# A helical minibinder against NrdH-redoxin

A phenylalanine on a loop of the target, NrdH-redoxin from Bacillaceae, was the landmark of this binding site. Its ring lay against the second helix of a 93-residue minibinder, while its backbone formed a hydrogen bond with a binder loop. Beside it, a target helix presented two methionines and another phenylalanine, bordered by charged residues.

Target sequence: MKIELFTQDGCPPCEFLKNYLKEMNASYIEYNVSKDETAKKRMMFELDSFSTPTLIIDDEIIRGVQMEQIDAALQKR

Starting binder sequence: MKLIKAVIKLFKKQIKKLKKALKKIPKKKKRKRKVAKKAIKHFKHEEKILVNYKKRLKKAGPKKPSKKDREFILDIKNSPLSVDDIIDILLNQ

Backbone model:
Amino acid sequence: MKIELFTQDGCPPCEFLKNYLKEMNASYIEYNVSKDETAKKRMMFELDSFSTPTLIIDDEIIRGVQMEQIDAALQKR
Amino acid sequence: MKLIKAVIKLFKKQIKKLKKALKKIPKKKKRKRKVAKKAIKHFKHEEKILVNYKKRLKKAGPKKPSKKDREFILDIKNSPLSVDDIIDILLNQ
């Protein structure tokens, strides 16, 4: 399972999801779009996402803190 | 209530900025114009979520939010990208 998490500086819901994924023992790659302009453009042009957090779990794009959707995607592990 | 109204006003201002930026994008730049339109749609959706939440609070009165209301609030737990950054990418990059 591949998990990618897009975050930015000053994002409390981003901190919530990072802590949740660690608690669930789910490894993820973090892209901080405050520091990574390429990741910011990828969000806008490839993922059609304009808010953080944005999560990709095995090609499923989850926009925002969508706990039911996130839990369902993680259960496929 | 005061905080929710202020945040709704901020979203309305950001939507106006995005619409002005869309008018500045050349019509031949179809991909950038499409992204601008999607950004406007996103911010309008976020504004509608806040407006609906405000209406539910008025209807419910001083009662504690239900489980469904808490899940609805969680759906708006996003930090939007800077509109100025979005506009810079669309117009200057």

All structures and changes in binding were computed, and none was checked by experiment. Each mutant was made from, and compared with, the best binder so far, called the baseline.

## p.Lys77Leu and p.Leu81Phe

The mutant carrying p.Lys77Leu and p.Leu81Phe was predicted to bind worse and was set aside. In binder helix 3, Lys77 had rested on target Val65, whereas leucine only grazed target Pro13. Binder loop residue Leu81 had packed against target Met43 and the landmark Phe50. Phenylalanine kept these contacts and the backbone bond to Phe50, and also reached target Val33, Lys40, Met44 and Ser51. The ring may have crowded the site, although the loss at position 77 could also have been responsible.

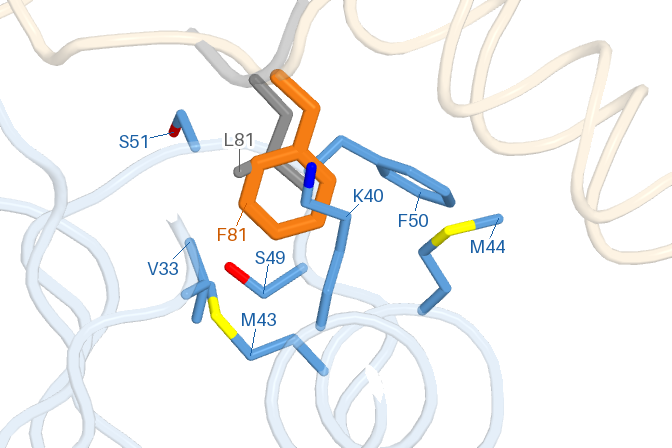
The p.Leu81Phe site with target Met43, Met44 and Phe50, showing the old side chain in gray, the new in orange and target residues in blue. Only one of the repeated predictions is pictured each time, with dashes for its possible hydrogen bonds; the description keeps to bonds found in a majority of the models.

## p.Ile86Val and p.Ile89Leu

Combining p.Ile86Val and p.Ile89Leu in helix 4 gave a mutant that ranked far lower and was dropped. Both positions kept their target partners: Met44 for residue 86, and Lys40, Lys41, Met44 and Phe45 for residue 89. Binder Leu81 and Leu90 even gained contacts. In helix 2, however, Arg31 and Lys32 lost target Phe45, and Val35 lost target Met44. Small changes in side-chain shape on one helix apparently altered the seating of another.

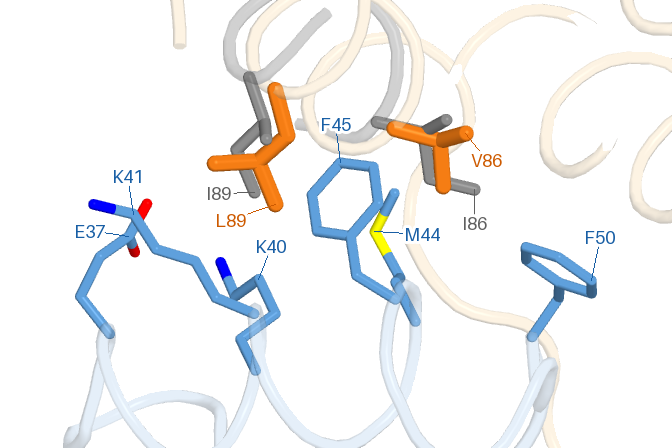
Substitutions p.Ile86Val and p.Ile89Leu beside target Lys40, Lys41, Met44 and Phe45.

## p.Glu71Lys and p.Leu74Thr

With p.Glu71Lys and p.Leu74Thr in helix 3, predicted binding was about the same, and the baseline stood. Neither original residue had a persistent target contact. Lys71 likewise made none, and Thr74 only brushed target Val65, which probably explains why both a charge reversal and a more polar side chain were tolerated.

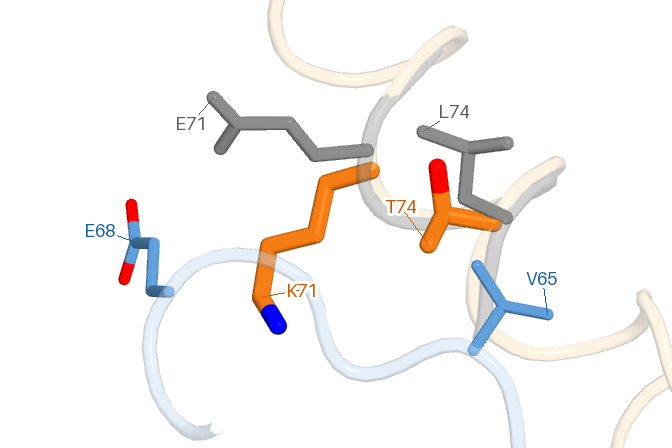
Substitutions p.Glu71Lys and p.Leu74Thr with target Val65 and Glu68.

## p.Asp75Glu and p.Asp85Pro

The pair p.Asp75Glu and p.Asp85Pro was expected to reduce affinity greatly and was rejected. Position 75 in helix 3 had no stable contact with either side chain. In helix 4, Asp85 had formed a salt bridge with target Lys40, which proline scarcely reached. Proline lacks both the charge and a backbone amide hydrogen, so it may also have disturbed the helix. It was the likelier cause, but was not tested alone.

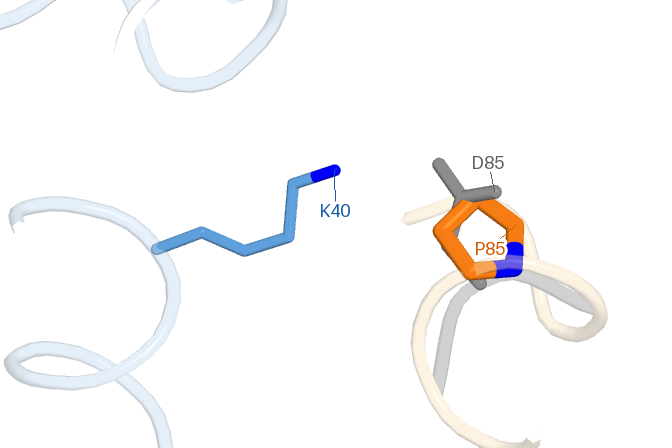
Substitution p.Asp85Pro beside target Lys40.

## p.Lys34Arg and p.Ser79Leu

The mutant carrying p.Lys34Arg and p.Ser79Leu was predicted to bind better and became the baseline. In helix 2, Lys34 had made no lasting contact. Arginine, whose guanidinium group can donate several hydrogen bonds, formed a salt bridge with target Asp48 and bonded to the backbone of target Phe45.

At the end of helix 3, Leu79 preserved serine's backbone bonds to target Gln8 and Thr52 and its contact with target Cys11. Both it and binder Leu81 now also packed against Gln8. Either substitution could have supplied the gain.

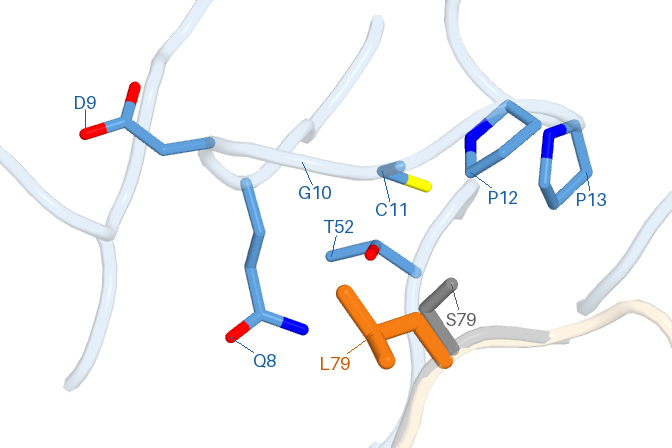
Substitution p.Ser79Leu among target Gln8, Cys11, Pro13 and Thr52.

## p.Asn78Lys and p.Pro80Gln

Adding p.Asn78Lys and p.Pro80Gln produced a mutant that was superior by the score, and both were carried forward. Binder Asn78 had hydrogen-bonded to target Ser51, while lysine merely skimmed target Gln8 and Gly10. Loop residue 80 kept its backbone bond to Gln8. Binder Leu79 gained target Pro13, but it and Leu81 stopped packing against Gln8, and binder His42 lost its bond to Ser51. These contacts did not explain the improvement. Removing proline may have let the loop settle more comfortably, though neither substitution was isolated.

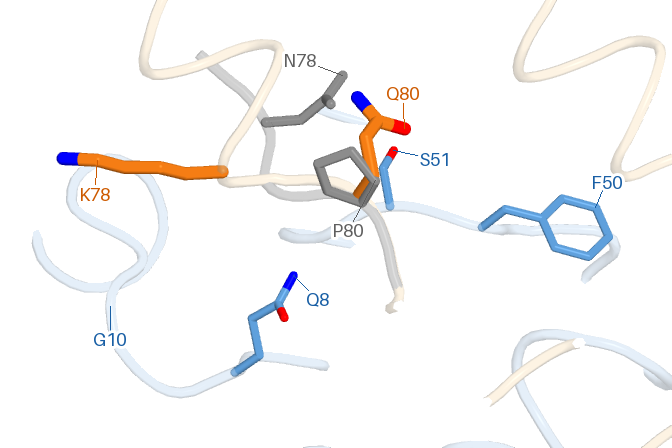
Substitutions p.Asn78Lys and p.Pro80Gln near target Gln8, Gly10 and Ser51, with the old binder laid onto the new pose.

## p.Lys13His

The substitution p.Lys13His left the ranking essentially unchanged and was not adopted. This helix 1 position held no steady contact with the target as either lysine or histidine, consistent with its lying outside the interface.

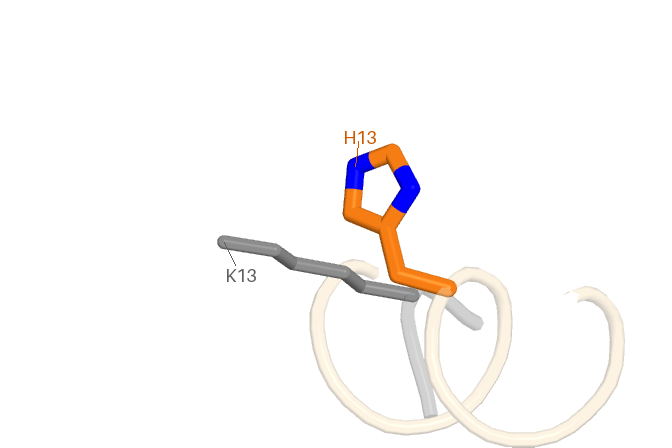
Substitution p.Lys13His, with no target residue close enough to be drawn.

## p.Ala39Leu and p.Gln93Arg

Together, p.Ala39Leu and p.Gln93Arg were expected to hurt binding severely and were discarded. Position 39 in helix 2 still lay against target Phe50, but leucine may have needed more room than the ring allowed. At the binder's C-terminus, the hydrogen bonds of Gln93 to target Glu37 and Lys41 gave way to a salt bridge with Glu37, bringing a positive charge near Lys41. Among other shifts, binder Ile89 lost target Lys40 and binder Leu90 lost target Met44, suggesting a less snug helix 4.

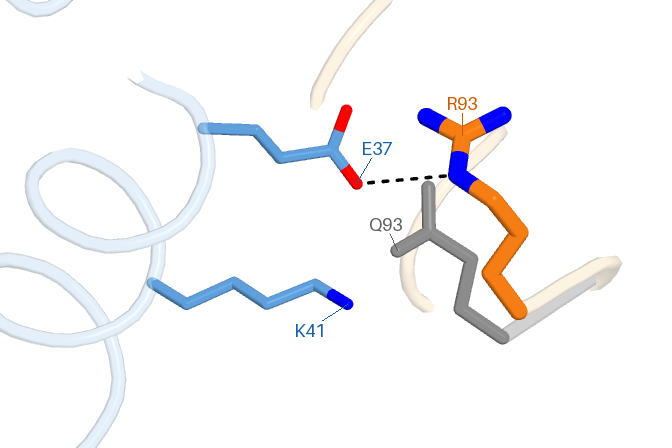
Substitution p.Gln93Arg with target Glu37 and Lys41.

## p.His42Ala and p.Gln93Asn

The mutant with p.His42Ala and p.Gln93Asn ranked lower, leaving the baseline in place. In helix 2, Ala42 still touched target Phe50, though a methyl group offers less surface than a histidine ring. Asn93, shorter than glutamine by a methylene, rested against target Lys41 without the hydrogen bonds to it and Glu37. Either shortening could have accounted for the decline.

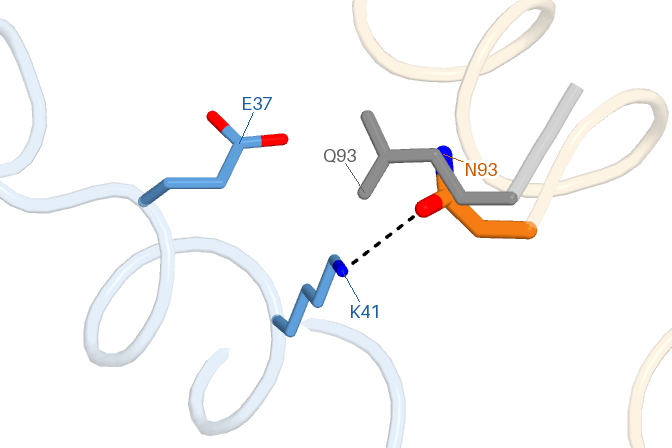
Substitution p.Gln93Asn with target Glu37 and Lys41.

## p.Gln80Asn

On its own, p.Gln80Asn was inferior by the score, so glutamine stayed. The loop's backbone bond to target Gln8 survived, but contacts moved elsewhere. Binder Lys77 gained a backbone bond with target Val65, Lys78 met target Ser51, Leu79 exchanged target Pro13 for Gln8, and Leu90 lost target Met44. The shorter amide seemed to shift the pose, and the new contacts did not compensate.

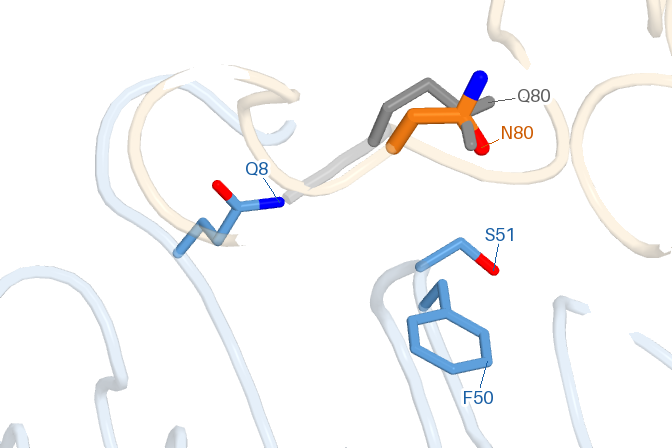
Substitution p.Gln80Asn near target Gln8, Phe50 and Ser51.

## p.Lys32Tyr and p.Ile89Lys

Introducing p.Lys32Tyr and p.Ile89Lys was expected to reduce affinity, and neither was kept. Tyr32 in helix 2 lay on target Phe45 as lysine had. In helix 4, Lys89 formed a salt bridge with target Glu37 but gave up isoleucine's contact with Phe45. Binder Arg31 gained a bond to the Phe45 backbone, while Gln93 lost its bond to Glu37 and Leu90 lost target Met44. The ion pair was plausibly a poor exchange for branched, nonpolar packing.

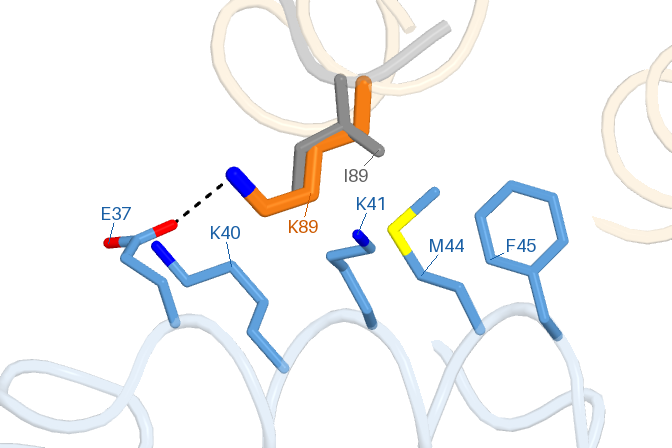
Substitution p.Ile89Lys among target Glu37, Lys40, Lys41, Met44 and Phe45.

## p.Leu81Gln

The p.Leu81Gln mutant was predicted to bind far worse and was abandoned. Glutamine maintained the loop's backbone bond and packing with target Phe50 but lost target Met43. Binder Val35 and Leu90 also parted from target Met44. A polar amide was probably ill suited to this hydrophobic surface, even with the backbone pairing intact.

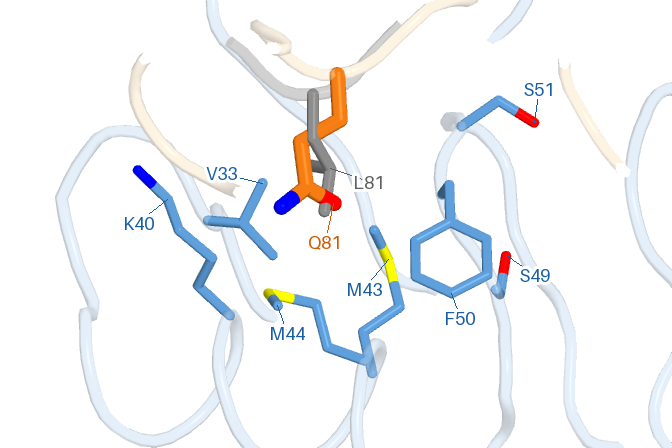
Substitution p.Leu81Gln among target Met43, Met44 and Phe50.

## p.Lys38Leu

The helix 2 substitution p.Lys38Leu was expected to be neutral and was not retained. In this baseline, Lys38 lay against target Asp48 and Phe50 without the salt bridge seen in the starting design. Leucine made the same contacts, suggesting that the hydrocarbon part of lysine had been sufficient.

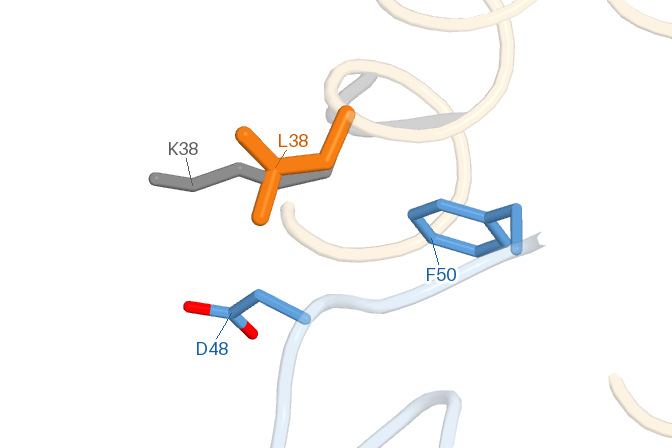
Substitution p.Lys38Leu beside target Asp48 and Phe50.

## p.Leu79Ser

The reversion p.Leu79Ser was expected to enhance affinity and gave a new baseline. Serine surrendered leucine's packing against target Cys11, Pro13 and Thr52, kept the backbone bonds to target Gln8 and Thr52, and added a hydrogen bond to the Thr52 backbone. A small hydroxyl apparently suited this exposed main chain better than nonpolar bulk. The result also pointed to p.Lys34Arg as the source of the earlier paired gain, although binder positions 78 and 80 had changed in the meantime.

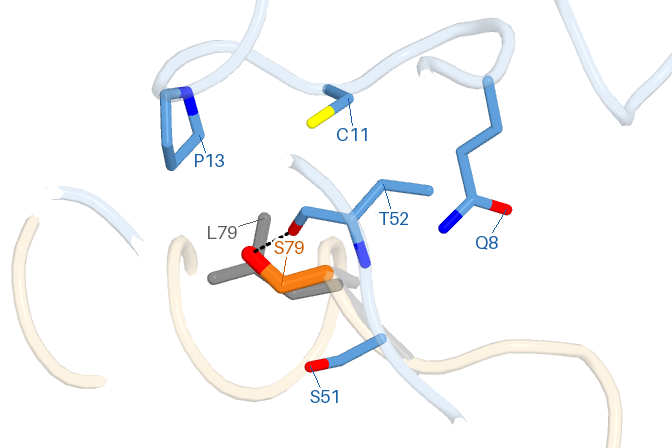
Substitution p.Leu79Ser among target Gln8, Cys11, Pro13 and Thr52.

## p.Arg31Tyr and p.Lys38Gln

With p.Arg31Tyr and p.Lys38Gln in helix 2, the mutant ranked about level with the baseline and did not replace it. Tyr31 took over arginine's contact with target Phe45. Lys38 had again been forming a salt bridge with target Asp48, whereas glutamine touched only target Phe50. That bridge appeared dispensable, unless tyrosine had offset its loss.

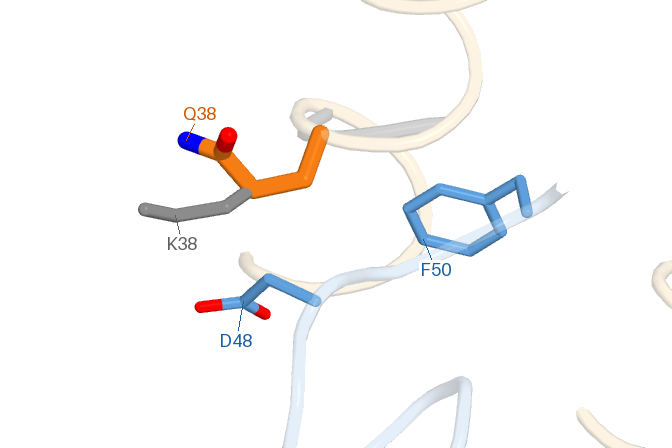
Substitution p.Lys38Gln beside target Asp48 and Phe50.

## p.Val35Pro and p.Leu81Lys

The combination of p.Val35Pro and p.Leu81Lys was far inferior by the score and was rejected. Binder Val35 had touched target Met44, Phe45 and Phe50, and binder Leu81 had covered target Met43 and Phe50. The mutant could not be placed reliably on the target, so its contacts were unknown. A proline within helix 2 and a charge on the hydrophobic surface were both plausible causes.

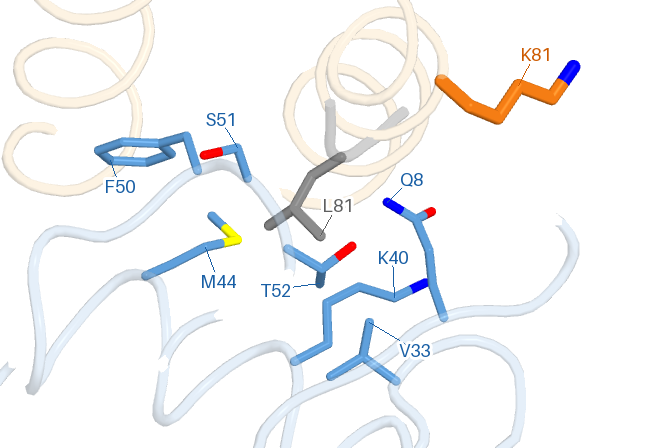
Substitution p.Leu81Lys near target Val33, Met44 and Phe50, with the mutant laid onto the earlier design's pose.

## The resulting design

The best design was the baseline established by p.Leu79Ser. It differed from the start by p.Lys34Arg, p.Asn78Lys and p.Pro80Gln, ranked far higher, and had a confidently predicted interface.

Final binder sequence: MKLIKAVIKLFKKQIKKLKKALKKIPKKKKRKRRVAKKAIKHFKHEEKILVNYKKRLKKAGPKKPSKKDREFILDIKKSQLSVDDIIDILLNQ

Most starting contacts persisted, and binder Asp75 and Lys78 now rested on target Pro13 and Pro12, respectively. The bonds first seen for binder Arg34 were not among the final contacts, so the structural basis of the gain remained partly unexplained.

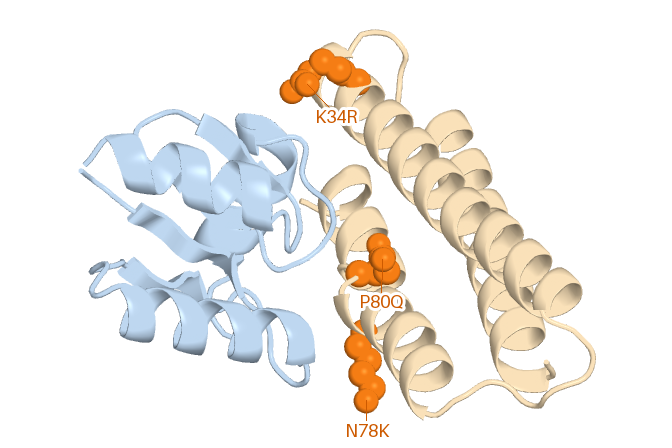
The whole final complex, with the target in pale blue, the binder in pale orange and side chains that differ from the start as orange spheres.

## What the target wanted from a binder

The predictions favored closely fitted nonpolar side chains over target Met43, Met44, Phe45 and Phe50. The clearest case was binder Leu81, which combined packing with a backbone bond to Phe50. Binder Val35, Ala39, His42, Ile86, Ile89 and Leu90 completed this surface, although their support came only from contacts or paired substitutions.

Around that core, the predictions favored serine at binder position 79 against the target Thr52 backbone, Lys78 together with Gln80, and probably arginine at 34. They also supported keeping an acid at 85 for target Lys40 and glutamine at 93 for target Glu37 and Lys41. Binder positions 13, 31, 38, 71 and 74 tolerated the replacements tried.

The clearest things to avoid were a polar residue at 81 and a shorter amide at 80. Paired substitutions also argued against proline at 35 or 85, extra bulk at 39 or 81, lysine at 81 or 89, and reshaping the two isoleucines of helix 4. Additional contacts or a new salt bridge did not reliably improve predicted affinity.